Scientist: The target is an HTH cro/C1-type domain-containing protein, with this sequence: MKYGRPYYGLINALKVSNINQEEAGKIINVSRSTFNQKLNRNAGRDFKLSEAKRLAQSLNISVSDFF

The starting minibinder is: DVIEEIKSILEEFVEAVASGNITAGEVKEYYRKLMKIAKKEASKGSSSASAARKALLAARWVLRMADNPDEGLERFERFIREL

Folding the sequences together gives this model.
């Protein structure tokens, strides 16, 4: 598949933690727009594993919870 | 040989992690591939149960390494050797 699916697990974790995409983007030093593209795996964009780990630690979840 | 297939997948994953460029999507694909093997082997009955369990443990190791790529590498490499 040329596009990956959105990280629905991450979407849910952000909602539960009441953290918006702009705030989440600051955790990994990207703009809200870039965060949204990575979250939705748009145009081949994705999180580096290091970025995913930082998000997971901040949200108190595991990287597997993104999926 | 299923065990060799599992080893090959894990060795490729270790190299990808070491590159520093692995993405969350790539981690997901390594995990899914190992889970597919585990499900396939489990469906073959008791004679393949050992291979199914090894594939499940390998899939769990992929997730552990994704969470802490700098910790547990020695234990992960030992797991790979002892498959």
């Amino acid at each position: 598949m040329k596009y990956g699916r959105p990280y629905y697990g991450l979407i849910n974790a952000l909602k539960v933690s009441n953290i918006n995409q702009e705030e989440a983007g600051k955790i990994i030093n990207v703009s809200r727009s870039t965060f949204n593209q990575k979250l939705n795996r748009n145009a081949g964009r994705d999180f580096k594993l290091s970025e995913a780990k930082r998000l997971a630690q901040s949200l108190n979840i595991s990287v597997s919870d993104f999926f | 040989d299923v065990i060799e297939e599992i080893k090959s997948i894990l060795e490729e994953f270790v190299e990808a992690v070491a590159s520093g460029n692995i993405t969350a999507g790539e981690v997901k694909e390594y995990y899914r591939k190992l889970m597919k093997i585990a499900k396939k082997e489990a469906s073959k009955g008791s004679s393949s149960a050992s291979a199914a369990r090894k594939a499940l443990l390998a899939a769990r190791w992929v997730l552990r390494m994704a969470d802490n790529p700098d910790e547990g590498l020695e234990r992960f490499e030992r797991f790979i050797r002892e498959l």

Colleague: All structures and binding changes here are computed predictions, not experimental observations.

Scientist: Is the binder's Lys28Glu mutant expected to keep, gain or lose binding?

Colleague: Likely to gain binding. Lys28, in helix 2, sits near the target's positive Arg41. Glutamate still rests against target Phe67 and forms salt bridges with Arg5 and Arg41, probably turning repulsion into attraction. This mutant becomes the template for further mutations.

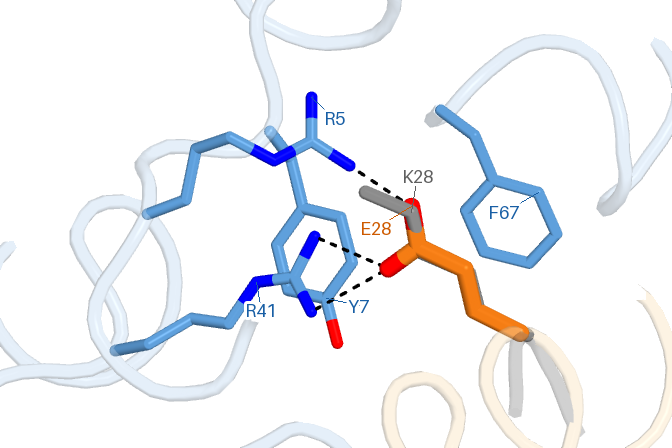
Lys28Glu, with the old side chain gray, the new one orange, and target Arg5, Tyr7, Arg41 and Phe67 blue. These views use one predicted model apiece and draw its polar contacts as dashes; the discussion ignores those that don't recur across predictions.

Scientist: If we swap in Ala24Lys, does the binder hold on any differently?

Colleague: Yes, its predicted hold is far weaker. Ala24, in helix 2, touches target Tyr7 and shares a backbone hydrogen bond with Phe47. Lysine keeps both and reaches target Ala52, Val63, Phe66 and Phe67, a largely nonpolar pocket that probably resists a long, charged side chain. Binder Glu28 also loses its bridge to Arg5.

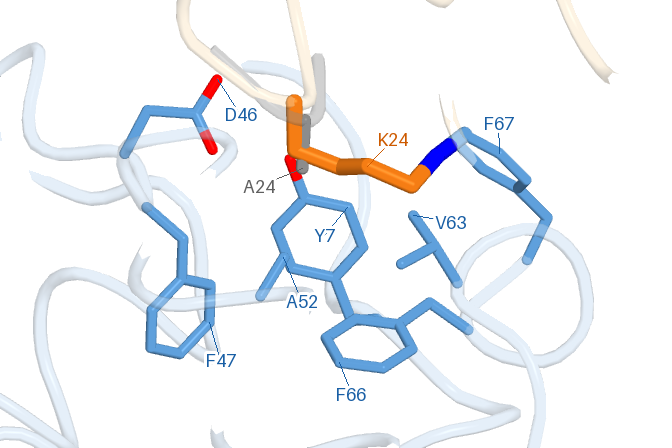
Ala24Lys among target Tyr7, Phe47, Ala52, Val63, Phe66 and Phe67.

Scientist: Tell me whether Val27Tyr/Leu63Lys affects binding.

Colleague: It seems to: predicted binding weakens. In helix 2, tyrosine keeps valine's contact with target Leu49 and adds Val63, Ser64 and Phe67. In helix 3, lysine meets target Ser64 as leucine does. Either bulk or charge could be responsible.

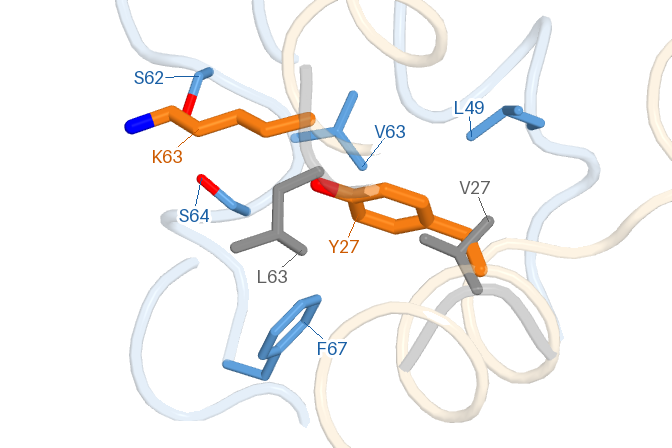
Val27Tyr/Leu63Lys with target Leu49, Val63, Ser64 and Phe67.

Scientist: Should Lys40Arg keep, gain or lose binding?

Colleague: Likely to keep it. This helix 2 position stays positive, and neither side chain makes lasting contact with the target.

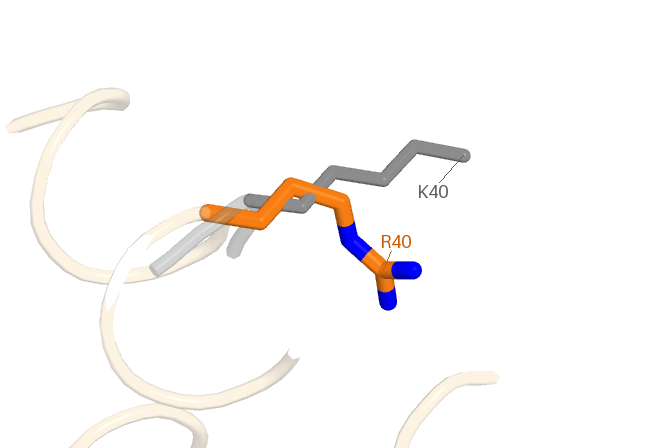
Lys40Arg, with no target residue near enough to draw.

Scientist: Does Arg32Lys change the binder's hold?

Colleague: Not really; the prediction is about the same. Arg32, in helix 2, lies near the target's positive Lys2 and Arg5. Lysine doesn't stay near them, so that repulsion probably costs little.

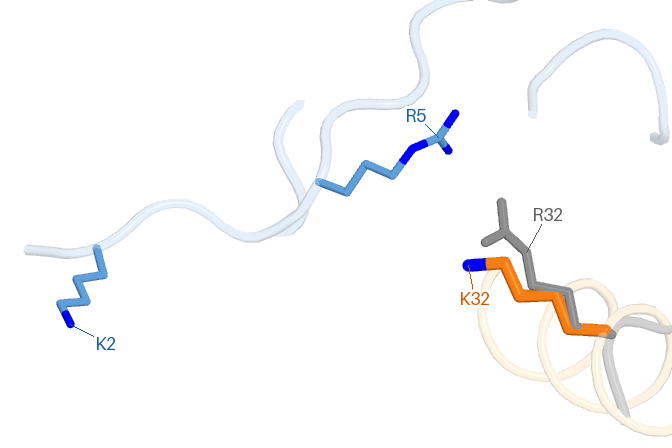
Arg32Lys with target Lys2 and Arg5.

Scientist: Tell me whether Glu26Leu/Glu28Asp affects binding.

Colleague: Predicted binding weakens greatly. Position 26, in helix 2, only grazes target Asp46 either way. Asp28 retains target Arg41 and Phe67 but loses the Arg5 bridge. Its shorter reach may matter, though the leucine could also contribute.

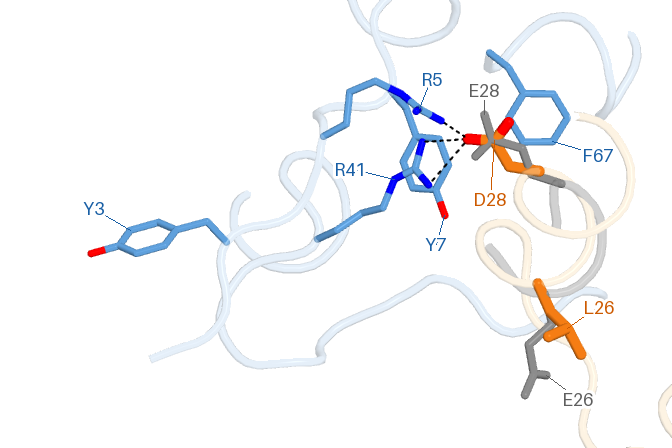
Glu26Leu/Glu28Asp with target Tyr3, Arg5, Arg41 and Phe67.

Scientist: What is expected of Glu29Asp?

Colleague: It likely keeps its binding. Glutamate at this helix 2 position has no stable partner on the target, and aspartate merely brushes target Tyr3.

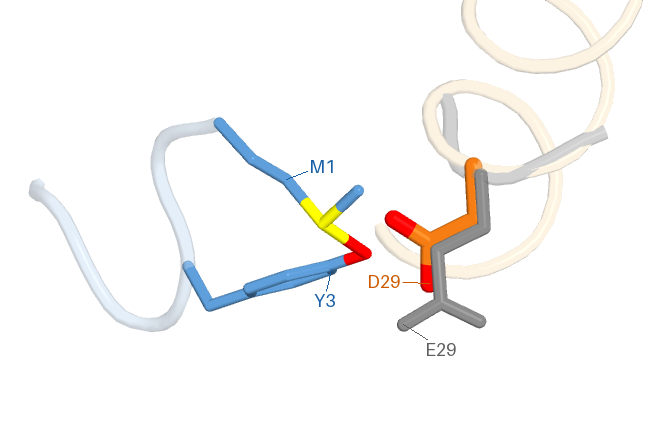
Glu29Asp with target Met1 and Tyr3.

Scientist: If we swap in Arg32Trp, is the hold any different?

Colleague: Much the same, as modelled. Tryptophan removes a positive charge near target Lys2 and Arg5 and lies against Lys2 and Tyr3, but the added contact brings no evident benefit.

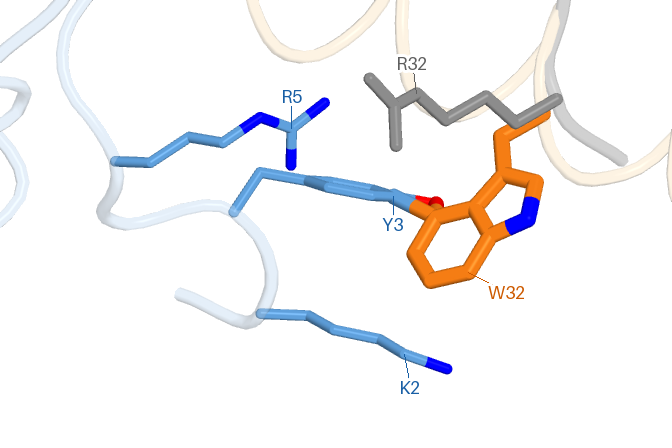
Arg32Trp with target Lys2, Tyr3 and Arg5.

Scientist: Does Ala24His/Arg32Ser affect binding?

Colleague: It seems to: computed binding falls sharply. Histidine extends beyond alanine into the pocket at target Ala52, Val63, Phe66 and Phe67, hydrogen bonding to Tyr7 and the Val63 backbone. Ser32 has no steady contact. Since position 32 tolerates other changes, crowding at 24 is the likelier cause.

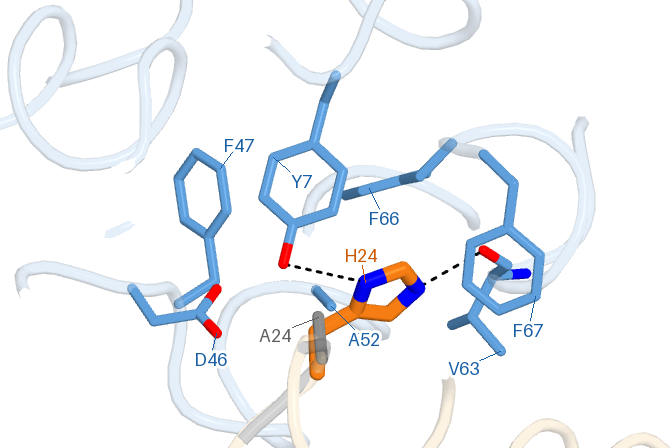
Ala24His among target Tyr7, Ala52, Val63, Phe66 and Phe67.

Scientist: Would Arg32Gln keep, gain or lose binding?

Colleague: Likely to keep it. Neutral glutamine removes the like charge near target Lys2 and Arg5 without finding a partner of its own.

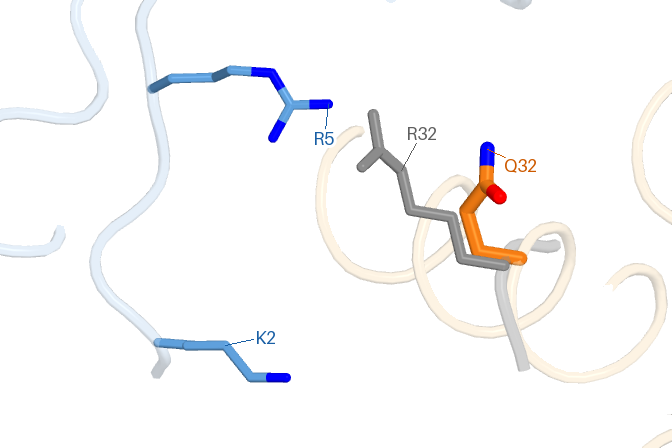
Arg32Gln with target Lys2 and Arg5.

Scientist: With Glu26Lys/Glu29Asp, does the binder hold on differently?

Colleague: Not really, by prediction. Lys26 gives up a glancing contact with target Asp46, and position 29 stays unengaged. Even charge reversal seems tolerated at 26.

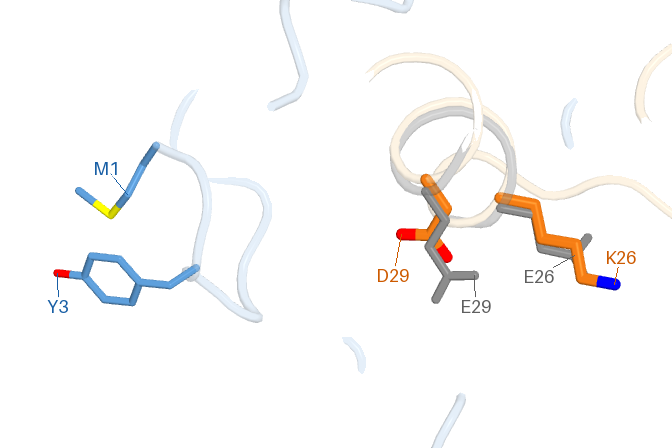
Glu26Lys/Glu29Asp with target Met1 and Tyr3.

Scientist: Tell me whether Ile22Val/Glu28Ala affects binding.

Colleague: Modelled binding weakens. In the loop before helix 2, valine preserves isoleucine's packing and backbone hydrogen bond with target Leu49. Ala28 still touches target Phe67 but cannot bridge to Arg5 or Arg41. That plausibly explains the loss, though neither mutation appears alone.

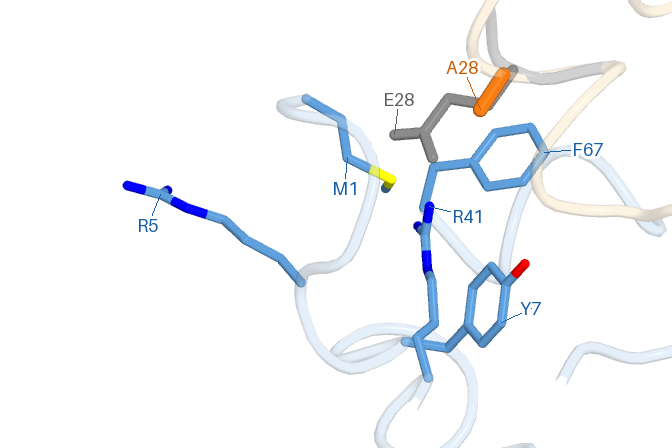
Glu28Ala with target Arg5, Arg41 and Phe67.

Scientist: What is expected of Glu26Asp/Ala51Leu?

Colleague: It likely gains binding. Asp26 drops the faint contact with target Asp46, and position 51, in helix 3, has no steady target contact before or after. Binder Leu63 newly meets target Phe67, but the contacts don't clearly explain the gain or single out either mutation. Both join Lys28Glu in the template.

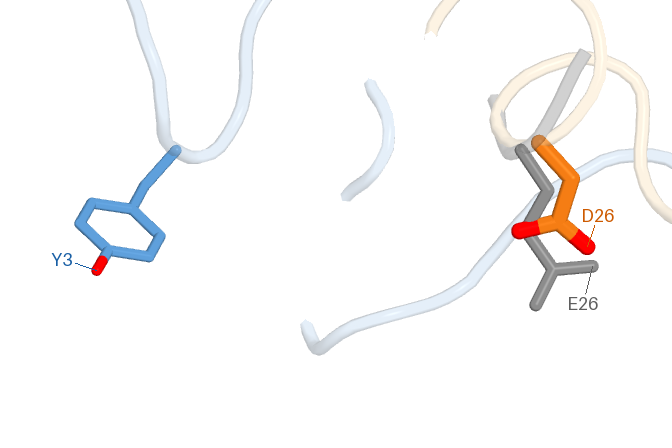
Glu26Asp with target Tyr3.

Scientist: If we swap in Ala24Tyr/Glu28Phe, does the hold change?

Colleague: Yes, the predicted hold is far weaker. Tyrosine enters the same pocket as lysine and histidine, hydrogen bonding to the backbone of target Val63. Phe28 keeps target Phe67 but forfeits the Arg41 salt bridge, the one Glu28 retains in this template. Crowding and lost charge pairing may both contribute.

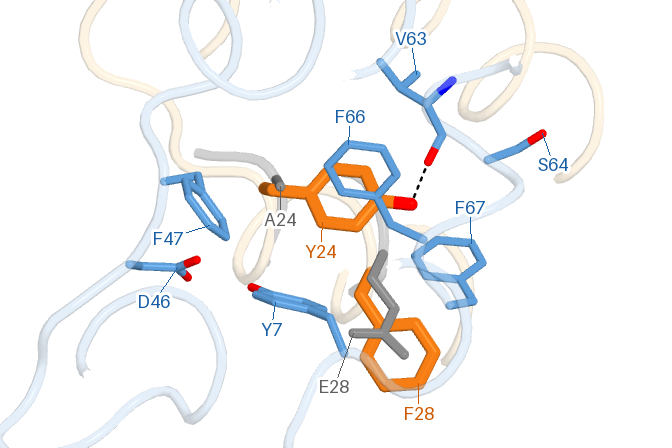
Ala24Tyr/Glu28Phe with target Tyr7, Phe47, Val63, Phe66 and Phe67.

Scientist: Does Val14Leu/Asn68Ser affect binding?

Colleague: It doesn't appear to in the predictions. Position 14 in helix 1 and position 68 in a loop make no persistent target contact, before or after.

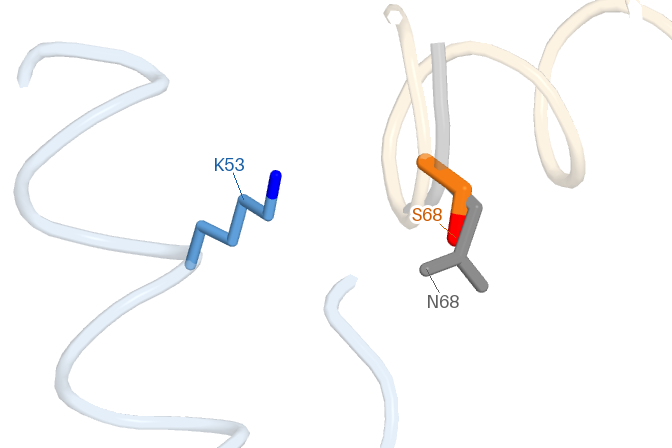
Asn68Ser with target Lys53.

Scientist: Should Glu28Tyr/Leu63Met keep, gain or lose binding?

Colleague: Likely to lose a great deal. Methionine preserves leucine's contacts with target Ser64 and Phe67, and binder Asp67 gains a hydrogen bond to the Ser64 backbone. Tyr28 still touches target Phe67 but lacks the Arg41 bridge, which again points to the missing negative charge.

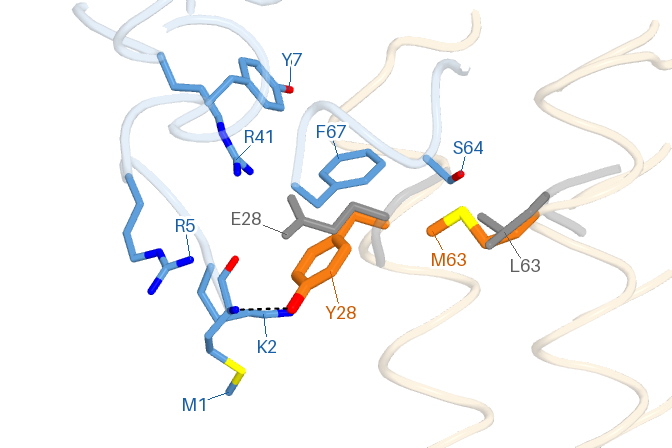
Glu28Tyr/Leu63Met with target Arg5, Arg41, Ser64 and Phe67.

Scientist: Does Ile22Gln/Asp67Ser change the binder's hold?

Colleague: Yes, its computed hold drops steeply. Gln22 maintains the contacts with target Leu49, though it is more polar than isoleucine. Asp67, in helix 3, rests on target Ser62 and hydrogen bonds to the Val63 backbone, whereas serine only skims that stretch. Either change could hurt.

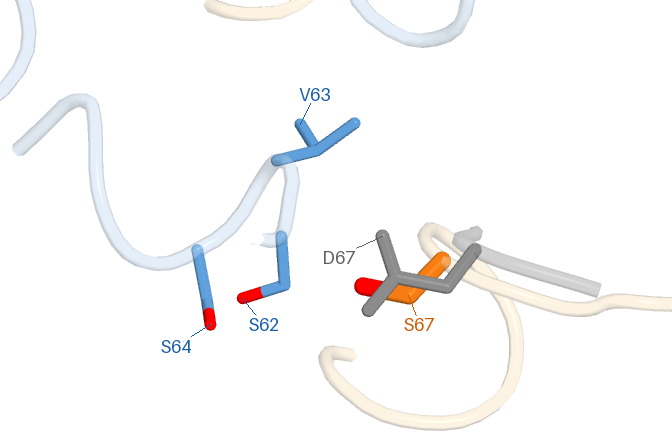
Asp67Ser with target Ser62, Val63 and Ser64.

Scientist: Tell me whether Thr23Gln/Asp67Leu affects binding.

Colleague: It seems to: predicted binding weakens greatly. Loop residue Thr23 hydrogen bonds to target Asp46, which glutamine only touches. Leu67 packs against target Val63 and bonds through its backbone to Lys53, but loses aspartate's bond to the Val63 backbone. Binder Ile22 also loses its backbone bond to Leu49, and binder Leu63 its contact with Phe67. The broken hydrogen bonds probably matter, but the mutations' effects can't be separated.

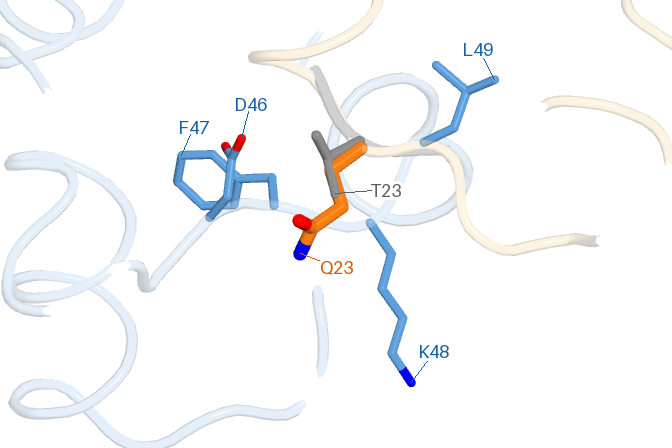
Thr23Gln with target Asp46, Phe47, Lys48 and Leu49.

Scientist: Which design comes out best overall?

Colleague: Glu26Asp/Lys28Glu/Ala51Leu, which is predicted to bind far better than the starting design and has a confidently modelled interface. Its sequence is: DVIEEIKSILEEFVEAVASGNITAGDVEEYYRKLMKIAKKEASKGSSSASLARKALLAARWVLRMADNPDEGLERFERFIREL

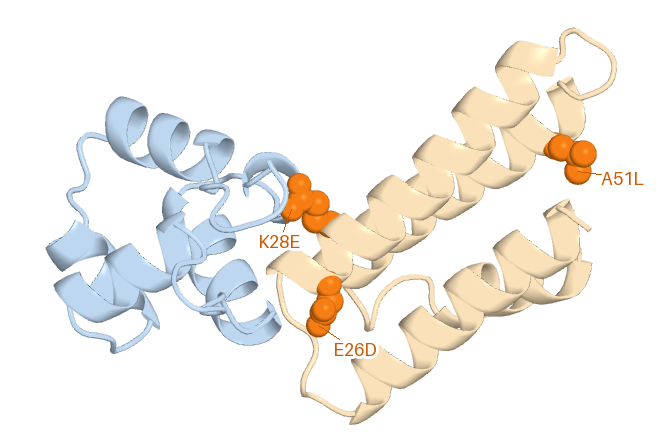
The final complex, with the target pale blue, the binder pale orange and the side chains that differ from the start as orange spheres.

Scientist: So what does this target want from a binder?

Colleague: The predictions favor glutamate at binder position 28, pairing with target Arg41 beside Phe67. Lysine is poorer there, as is every mutant with aspartate, alanine or an aromatic residue, though each of those carries a second mutation. They also favor small alanine at 24: larger residues make more contacts, yet all mutants carrying them fare far worse.

Around these, the favored design keeps nonpolar Ile22 and Val27 against target Leu49, and Leu63 against target Ser64 and Phe67. Binder Thr23 and Asp67 supply short polar side chains that hydrogen bond to target Asp46 and the Val63 backbone, respectively. The backbone of binder Ile22, Ala24 and Gly25 adds further hydrogen bonds.

Asp26 and Leu51 are favored together, for unclear reasons, while binder positions 14, 29, 32, 40 and 68 tolerate the changes tried. The predictions argue against bulk at 24, giving up Glu28, combining Tyr27 with Lys63, and disturbing the hydrogen bonds around 22, 23 and 67.